# Mutations in a minibinder against SepF

The target is cell division protein SepF from Fusobacteriaceae, and the sequence may cover just one domain.

Target sequence: MNFDIVFLKPEKFEECMSIVEHIKKERIVHINLSKLDAKNSQRVLDFVSGAVYIQEAQIIQPGEQVFCSVPKGKSYFMDGKEKALKGDTELIDLRYDEEEEIKPKFG

Starting binder sequence: SEEEELKKLTMKEQFKLLEENVKKAKELAKILKRRVPERKSIRVYRIALTFIEAAEEALAKGEEKAEPKVVRLLIRMGEIAIEMTRTVLARN

Here is the predicted structure of the unmutated complex.
């Protein structure tokens, strides 16, 4: 049976393969990065961001260390109490979260 | 499945495939950076660099110490990074 939503909690960067496969299948992908250190979290987000870009999907951050990929053509609603990412964000940098050297999201 | 086919390979053969993917990713990333404006290419360029870094870490461990499951996953991740880079090149 095909399913519409997947919840993943990777413990290694290489588990990105599963995440990318679900994004390519146009599923809603909920990604909890809490088991990864900062370096590997950024690596996962880099791969996910590229897959999202290729698929013309969206990525949002519903909670701390939690990201969600939403397929093209699907809508979502996010409570104003949560920090919303830019509507067409194509690059995510975890260092925007109080790190020393904040870089531009797109560059 | 590709995973089952990769499991049939020796570690030496898996390393060779991974090295080939690293070489391809490096070549395509250079072309991408030269031919496509940074705004349109940066995400895929970062994926290529991230793959290359992770792959080179695994290769540096050597055939005896690298974890076979990790090497096979990296081979497949390299194929995806290459595919994404080629897609952006074709679009631009």

All structures and binding outcomes here are computed predictions, and none has been measured.

## Ile47Val

Ile47Val, in binder helix 3, greatly improves predicted binding over the starting design. Isoleucine lies against target Asp46 and Phe47, while valine, one carbon smaller, keeps Phe47. Elsewhere, binder Arg46 is no longer near the like charge of target Arg95, and binder Glu53 loses its salt bridge to target Lys39. The smaller hydrophobic side chain may let the helix settle more comfortably against the target. This mutant becomes the baseline.

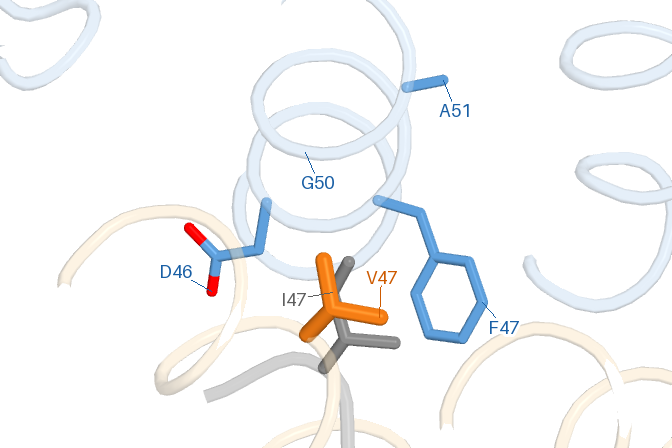
Ile47Val beside target Asp46, Phe47, Gly50 and Ala51, with the old side chain gray, the new one orange and target residues blue. Dashes in these pictures mark polar contacts in a single prediction; the description keeps to bonds found in a majority of the models.

## Arg43His

Predicted binding is unchanged by Arg43His. In the baseline, this helix 3 arginine hydrogen bonds to target Ser49 and the backbone of Gly87, and rests against Ser49, Tyr53 and Asp88. Histidine retains only target Tyr53, which suggests that the arginine's hydrogen bonds add little. The mutation is not carried forward.

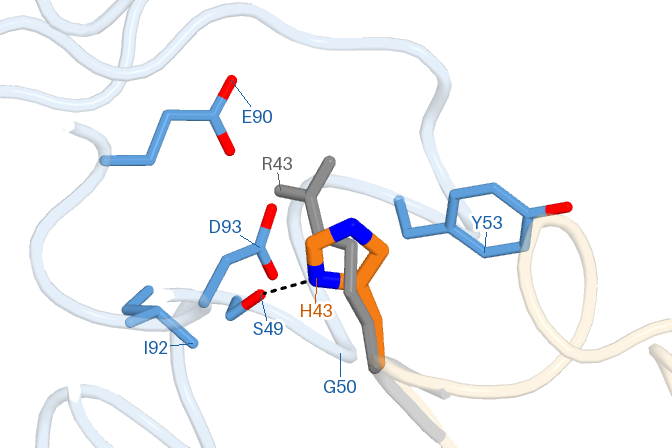
Arg43His near target Ser49, Tyr53 and Glu90, with the old binder superimposed on the new pose.

## Leu73His

Leu73His, in binder helix 4, has a neutral predicted effect. Both side chains touch target Glu14, and in the mutant binder Met77 also reaches target Cys16. A position next to a charged residue can plausibly take either a polar ring or a hydrocarbon. The baseline keeps leucine.

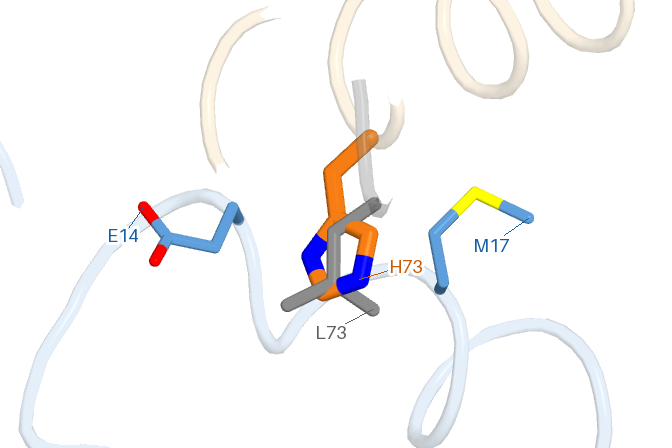
Leu73His with target Glu14 and Met17.

## Arg39Lys

With Arg39Lys, predicted binding stays about the same. The arginine, in binder helix 3, only grazes target Asp88, and lysine meets neighboring Thr89 instead. The positive charge is preserved and a marginal contact shifts along the target's C-terminal stretch. The baseline stands.

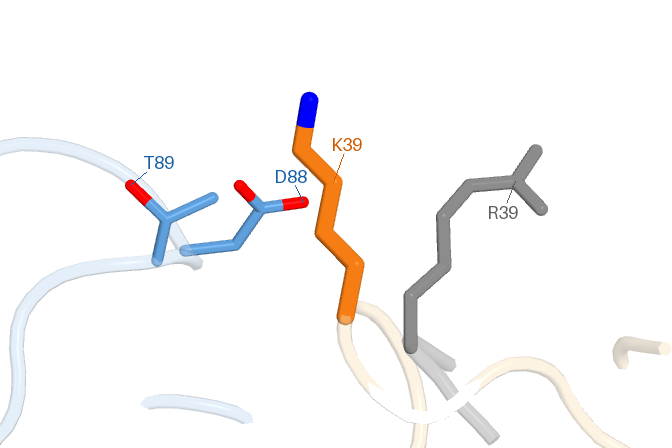
Arg39Lys alongside target Asp88 and Thr89.

## Ile42Arg

Ile42Arg leaves predicted binding unchanged. This helix 3 position trades a hydrophobic contact with target Phe106 for a salt bridge with target Asp93, while binder Arg46 loses its close packing against target Asp46. The gain and losses may cancel, or contacts with this end of the target may count for little. Isoleucine is retained.

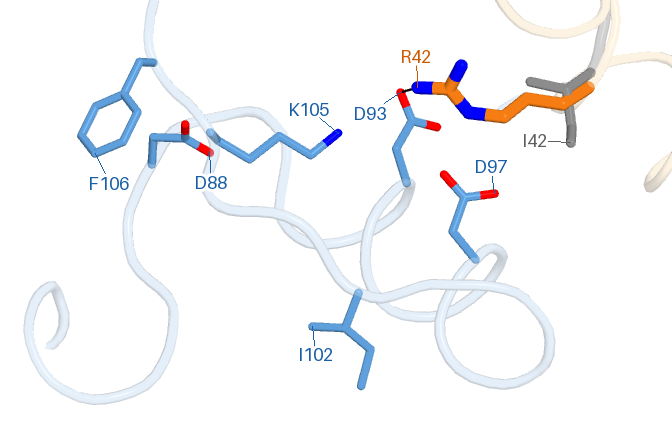
Ile42Arg among target residues including Asp93, Asp97 and Phe106.

## Arg76Ser

The predicted effect of Arg76Ser is neutral. From binder helix 4, arginine leans on target Met17 and forms a salt bridge with target Glu21. Serine still touches Met17 but gives up the ion pair. That bridge seems dispensable, as can happen when water competes well for both charges. The baseline keeps arginine.

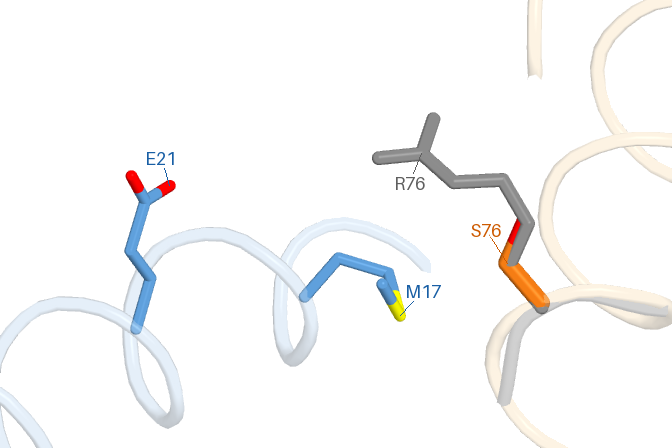
Arg76Ser with target Met17 and Glu21.

## Val47Tyr

Val47Tyr sharply reduces predicted binding. Tyrosine keeps valine's contact with target Phe47 and extends to Val20. Around it, binder Thr50 and Ala54 lose target Phe13, and binder Phe51 loses target Phe47. New contacts from binder Val44 to target Tyr53 and binder Leu74 to target Met17 do not compensate.

Valine outperforms both isoleucine and tyrosine, so the likely explanation is a tight space where extra bulk displaces helix 3. Valine stays.

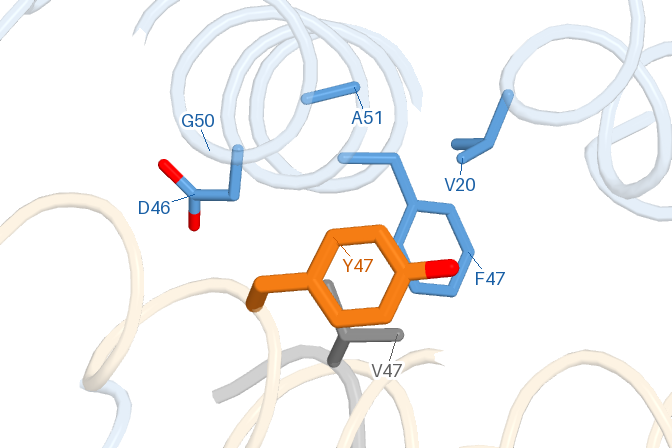
Val47Tyr amid target Val20, Asp46, Phe47, Gly50 and Ala51.

## Met77Trp

Met77Trp has a large negative predicted effect. Methionine reaches from binder helix 4 to target Phe13, Glu14, Met17 and Phe47, whereas tryptophan touches only the phenylalanines. Binder Thr50 also loses target Phe13, and binder Glu53 parts from target Arg43, breaking their salt bridge. The broad, rigid indole probably cannot follow the surface that methionine fits, and the strain appears to spread to helix 3. The mutation is dropped.

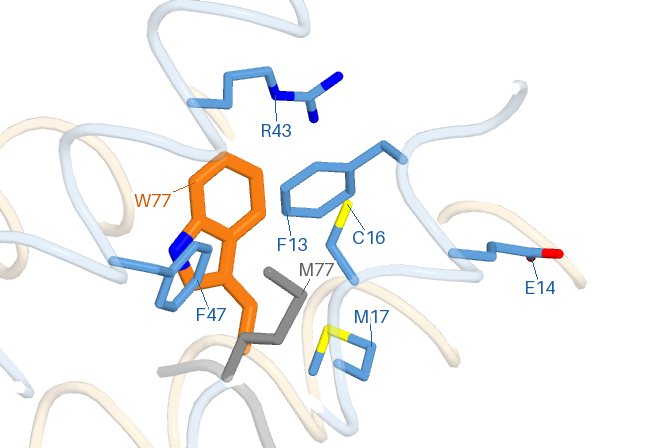
Met77Trp with target residues including Phe13, Glu14, Met17 and Phe47.

## Glu57Lys

Predicted binding is reduced by Glu57Lys. The glutamate in binder helix 3 forms salt bridges with target Lys39 and Arg43. Lysine removes them and brings its own positive charge near target Lys39. Binder Glu53 also loses its packing against target Arg43, although binder Met77 gains target Cys16. Replacing attraction with repulsion at this basic patch is the simplest reading. The baseline keeps glutamate.

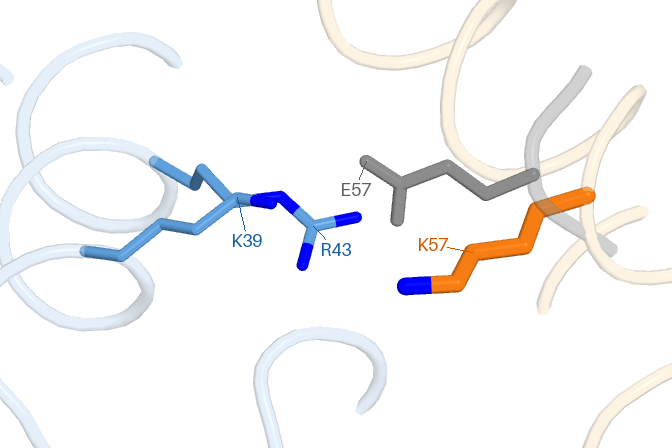
Glu57Lys opposite target Lys39 and Arg43.

## Ala54Gln

Ala54Gln greatly reduces predicted binding. The alanine methyl group on binder helix 3 sits against target Phe13. Glutamine instead lies along target Arg43 and hydrogen bonds to it. Meanwhile, binder Phe51 loses target Phe47, binder Glu53 loses its packing with target Arg43, and binder Glu57 loses its salt bridge to target Lys39. The longer polar side chain seems to buy its hydrogen bond at the expense of the surrounding fit. Alanine is retained.

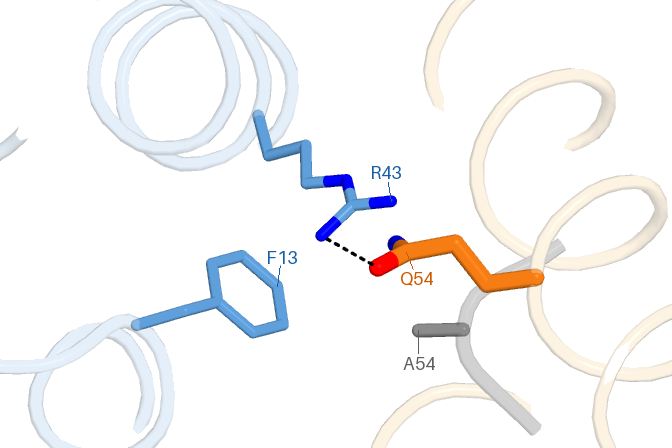
Ala54Gln next to target Phe13 and Arg43.

## Lys33Thr

Lys33Thr makes no appreciable difference to predicted binding. The position is in binder helix 2, and neither side chain has a consistent contact with the target, which fits the neutral result. The baseline remains as it is.

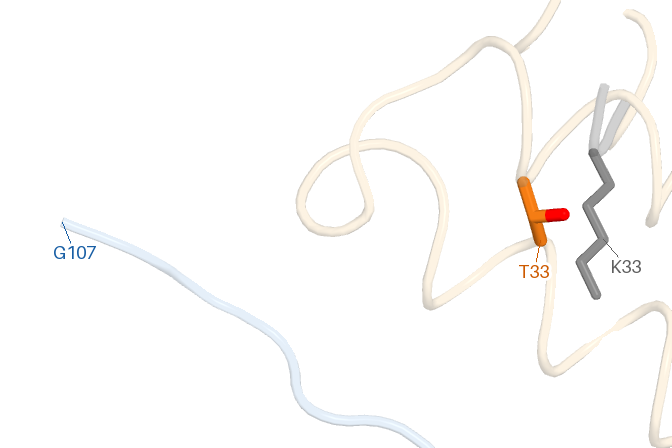
Lys33Thr shown with target Gly107.

## Phe51Arg

The predicted effect of Phe51Arg is strongly negative. In the baseline, this helix 3 phenylalanine meets the ring of target Phe47. The mutant cannot be placed reliably on the target, so its contacts are unknown. A charge in hydrophobic surroundings is generally costly and could disturb the interface, the binder's own fold, or both. Phenylalanine stays.

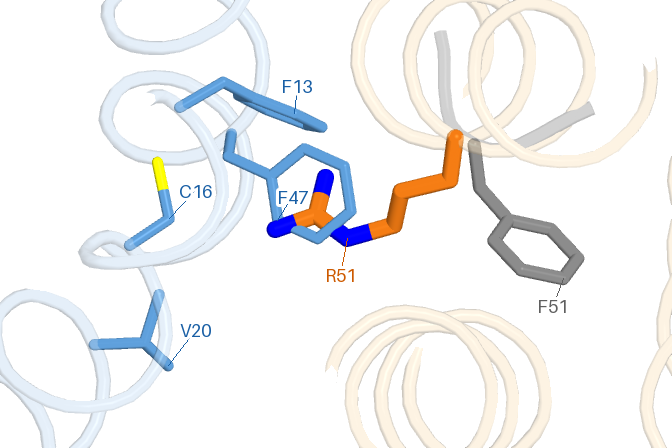
Phe51Arg overlaid on the baseline pose, with target Phe13, Cys16, Val20 and Phe47.

## Arg43Lys

Predicted binding holds level with Arg43Lys. Like the binder's arginine, lysine touches target Ser49, Tyr53 and Asp88 and hydrogen bonds to the Gly87 backbone. It loses the hydrogen bond to target Ser49 but adds others to the backbones of Asp88 and Glu90. Arginine, histidine and lysine fare alike despite different hydrogen bonds, so those bonds probably matter little. All three touch target Tyr53. The baseline keeps arginine.

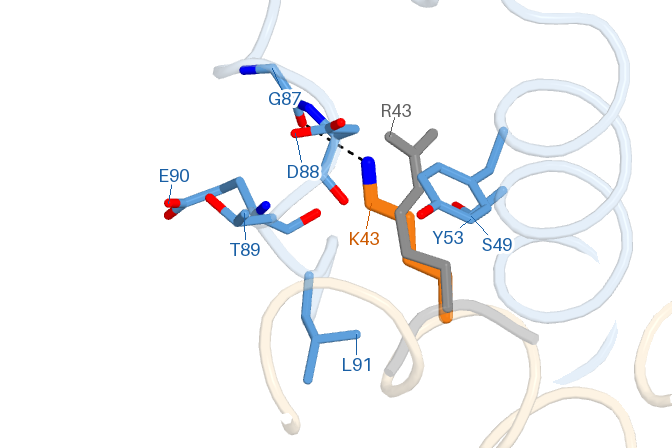
Arg43Lys with target Ser49, Tyr53 and the stretch from Gly87 to Leu91.

## Val70Met

Val70Met, in binder helix 4, leaves predicted binding about where it is. Either side chain contacts target Glu14. Binder Val88 gains target Tyr53, while binder Glu53, Ala54 and Met77 lose their packing against target Arg43, Phe13 and Glu14, respectively. The contacts do not explain why these losses go unpenalized. The mutation is not adopted.

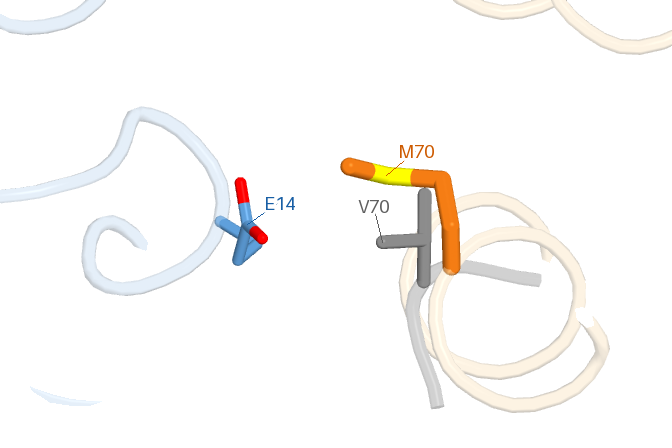
Val70Met beside target Glu14.

## Arg46Glu

Predicted binding is greatly reduced with Arg46Glu. The arginine in binder helix 3 lies against target Asp46 and forms a salt bridge with it. Glutamate puts a negative charge beside that same carboxylate. No other contacts change, which points to the local switch from attraction to repulsion as the cause. Arginine is retained.

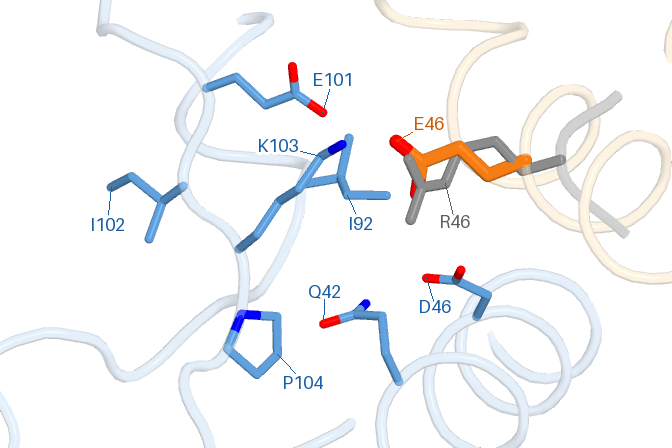
Arg46Glu with target residues including Gln42, Asp46 and Ile92.

## Arg39His

Arg39His is neutral for predicted binding. The binder arginine's faint contact with target Asp88 gives way to a similarly faint one between histidine and target Thr89. Together with the lysine mutant, this suggests a tolerant position at the rim of the interface. The baseline stands.

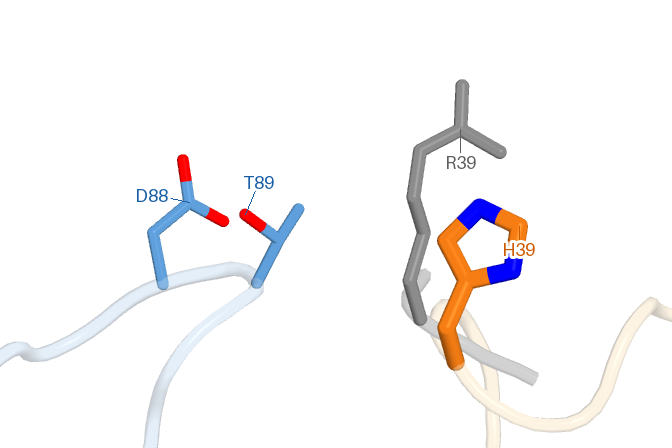
Arg39His near target Asp88 and Thr89.

## Arg91Lys

With Arg91Lys, predicted binding is unchanged. Arginine, at the end of binder helix 4, hydrogen bonds to the backbone of target Ile54, while lysine finds no lasting partner on the target. A bond made so close to the binder's terminus apparently contributes little. Arginine stays.

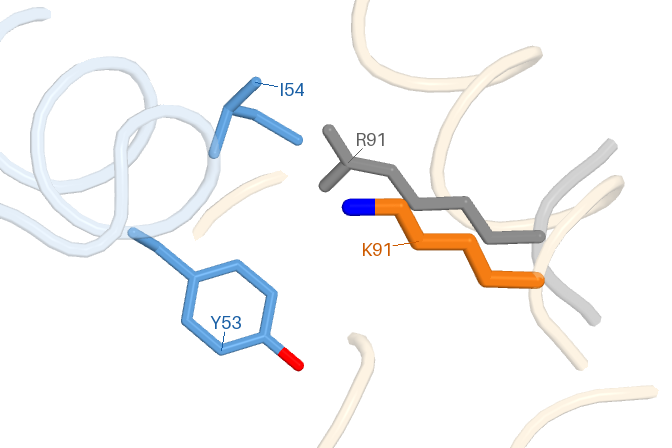
Arg91Lys with target Tyr53 and Ile54.

## Thr50Ala

Thr50Ala improves predicted binding. Threonine, in binder helix 3, touches target Phe13, Arg43 and Phe47 and hydrogen bonds to Asp46. Alanine keeps only the contacts with target Phe13 and Arg43. Binder Ile80 now reaches target Phe47, while binder Phe51 loses that ring and binder Glu53 loses its packing against target Arg43.

As at binder position 47, less bulk may allow a better overall fit, and the threonine's hydrogen bond may not repay the cost of taking its hydroxyl out of water. This mutant, carrying Ile47Val + Thr50Ala, becomes the baseline.

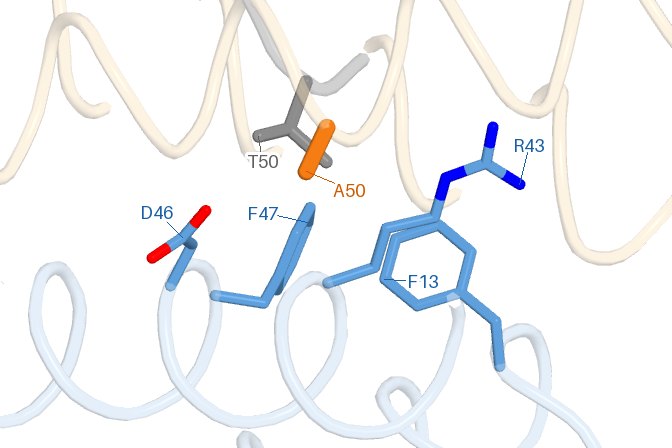
Thr50Ala surrounded by target Phe13, Arg43, Asp46 and Phe47.

## Met77Leu

Against the new baseline, Met77Leu leaves predicted binding unchanged. Leucine preserves methionine's contacts with target Phe13, Glu14, Met17 and Phe47 and adds Cys16. Binder Ala50 shifts from target Phe13 to Phe47, which binder Ile80 no longer touches. Binder Arg46 gains a salt bridge to target Asp93 but nears target Arg95, and binder Arg43 loses its hydrogen bond to the target Ser49 backbone.

The site seems to accept a medium-sized hydrophobic side chain, though not the bulk of tryptophan. The baseline keeps methionine.

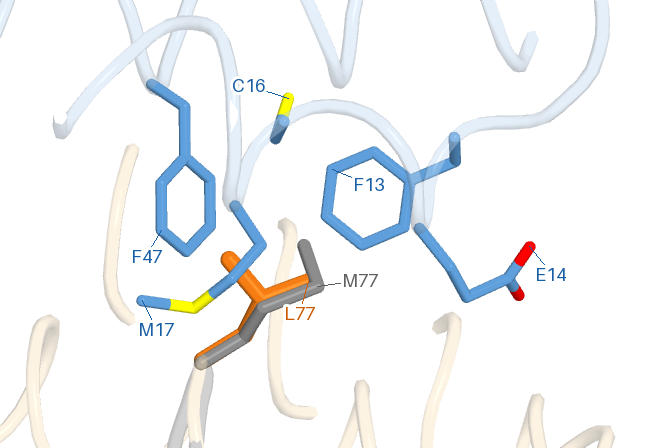
Met77Leu with target Phe13, Glu14, Cys16, Met17 and Phe47.

## Final design: Ile47Val + Thr50Ala

The best design of the series carries Ile47Val + Thr50Ala. Its predicted binding is greatly improved over the start, and its interface is modelled with confidence.

Final binder sequence: SEEEELKKLTMKEQFKLLEENVKKAKELAKILKRRVPERKSIRVYRVALAFIEAAEEALAKGEEKAEPKVVRLLIRMGEIAIEMTRTVLARN

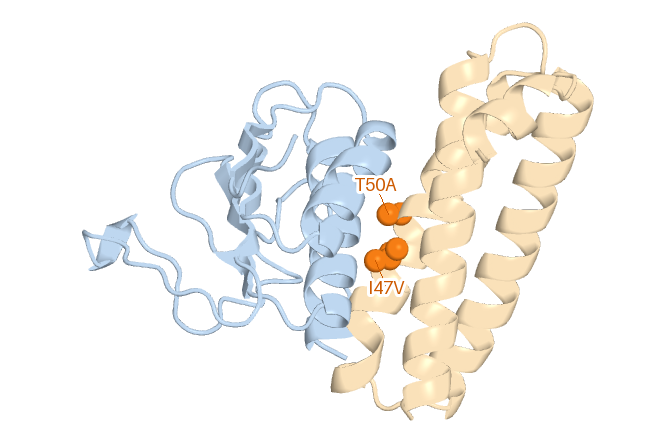
The whole final complex, with the target pale blue, the binder pale orange and the side chains of binder Val47 and Ala50 as orange spheres.

## What the predictions favor against SepF

The predictions favor a binder whose helices 3 and 4 cover the hydrophobic surface around target Phe13, Met17 and Phe47. Helix 3 does best with small nonpolar side chains facing the target: Val47, Ala50 and Ala54. Every larger residue examined at these positions fares worse, even when it offers a hydrogen bond.

Nearby, the models favor keeping binder Phe51 over arginine. Its contact with target Phe47 is absent from the best design, so its value may lie partly in supporting the binder's fold. Binder position 77 suits methionine or leucine. Binder Ile80 and Met84 extend the hydrophobic face toward target Val20 and Ile54, though no mutant tests them.

Charge complementarity matters at two sites. Predicted binding favors positive binder Arg46 opposite target Asp46, and negative binder Glu57 opposite target Lys39 and Arg43. Only charge reversals are tested there, so the cost of losing a salt bridge cannot be separated from that of adding repulsion.

Binder positions 33, 39, 42, 43, 70, 73, 76 and 91 tolerate the substitutions tried, with no predicted gain. The changes to avoid are added bulk at binder positions 47, 50 and 54, a large ring at 77, arginine at 51, and reversed charges at 46 or 57.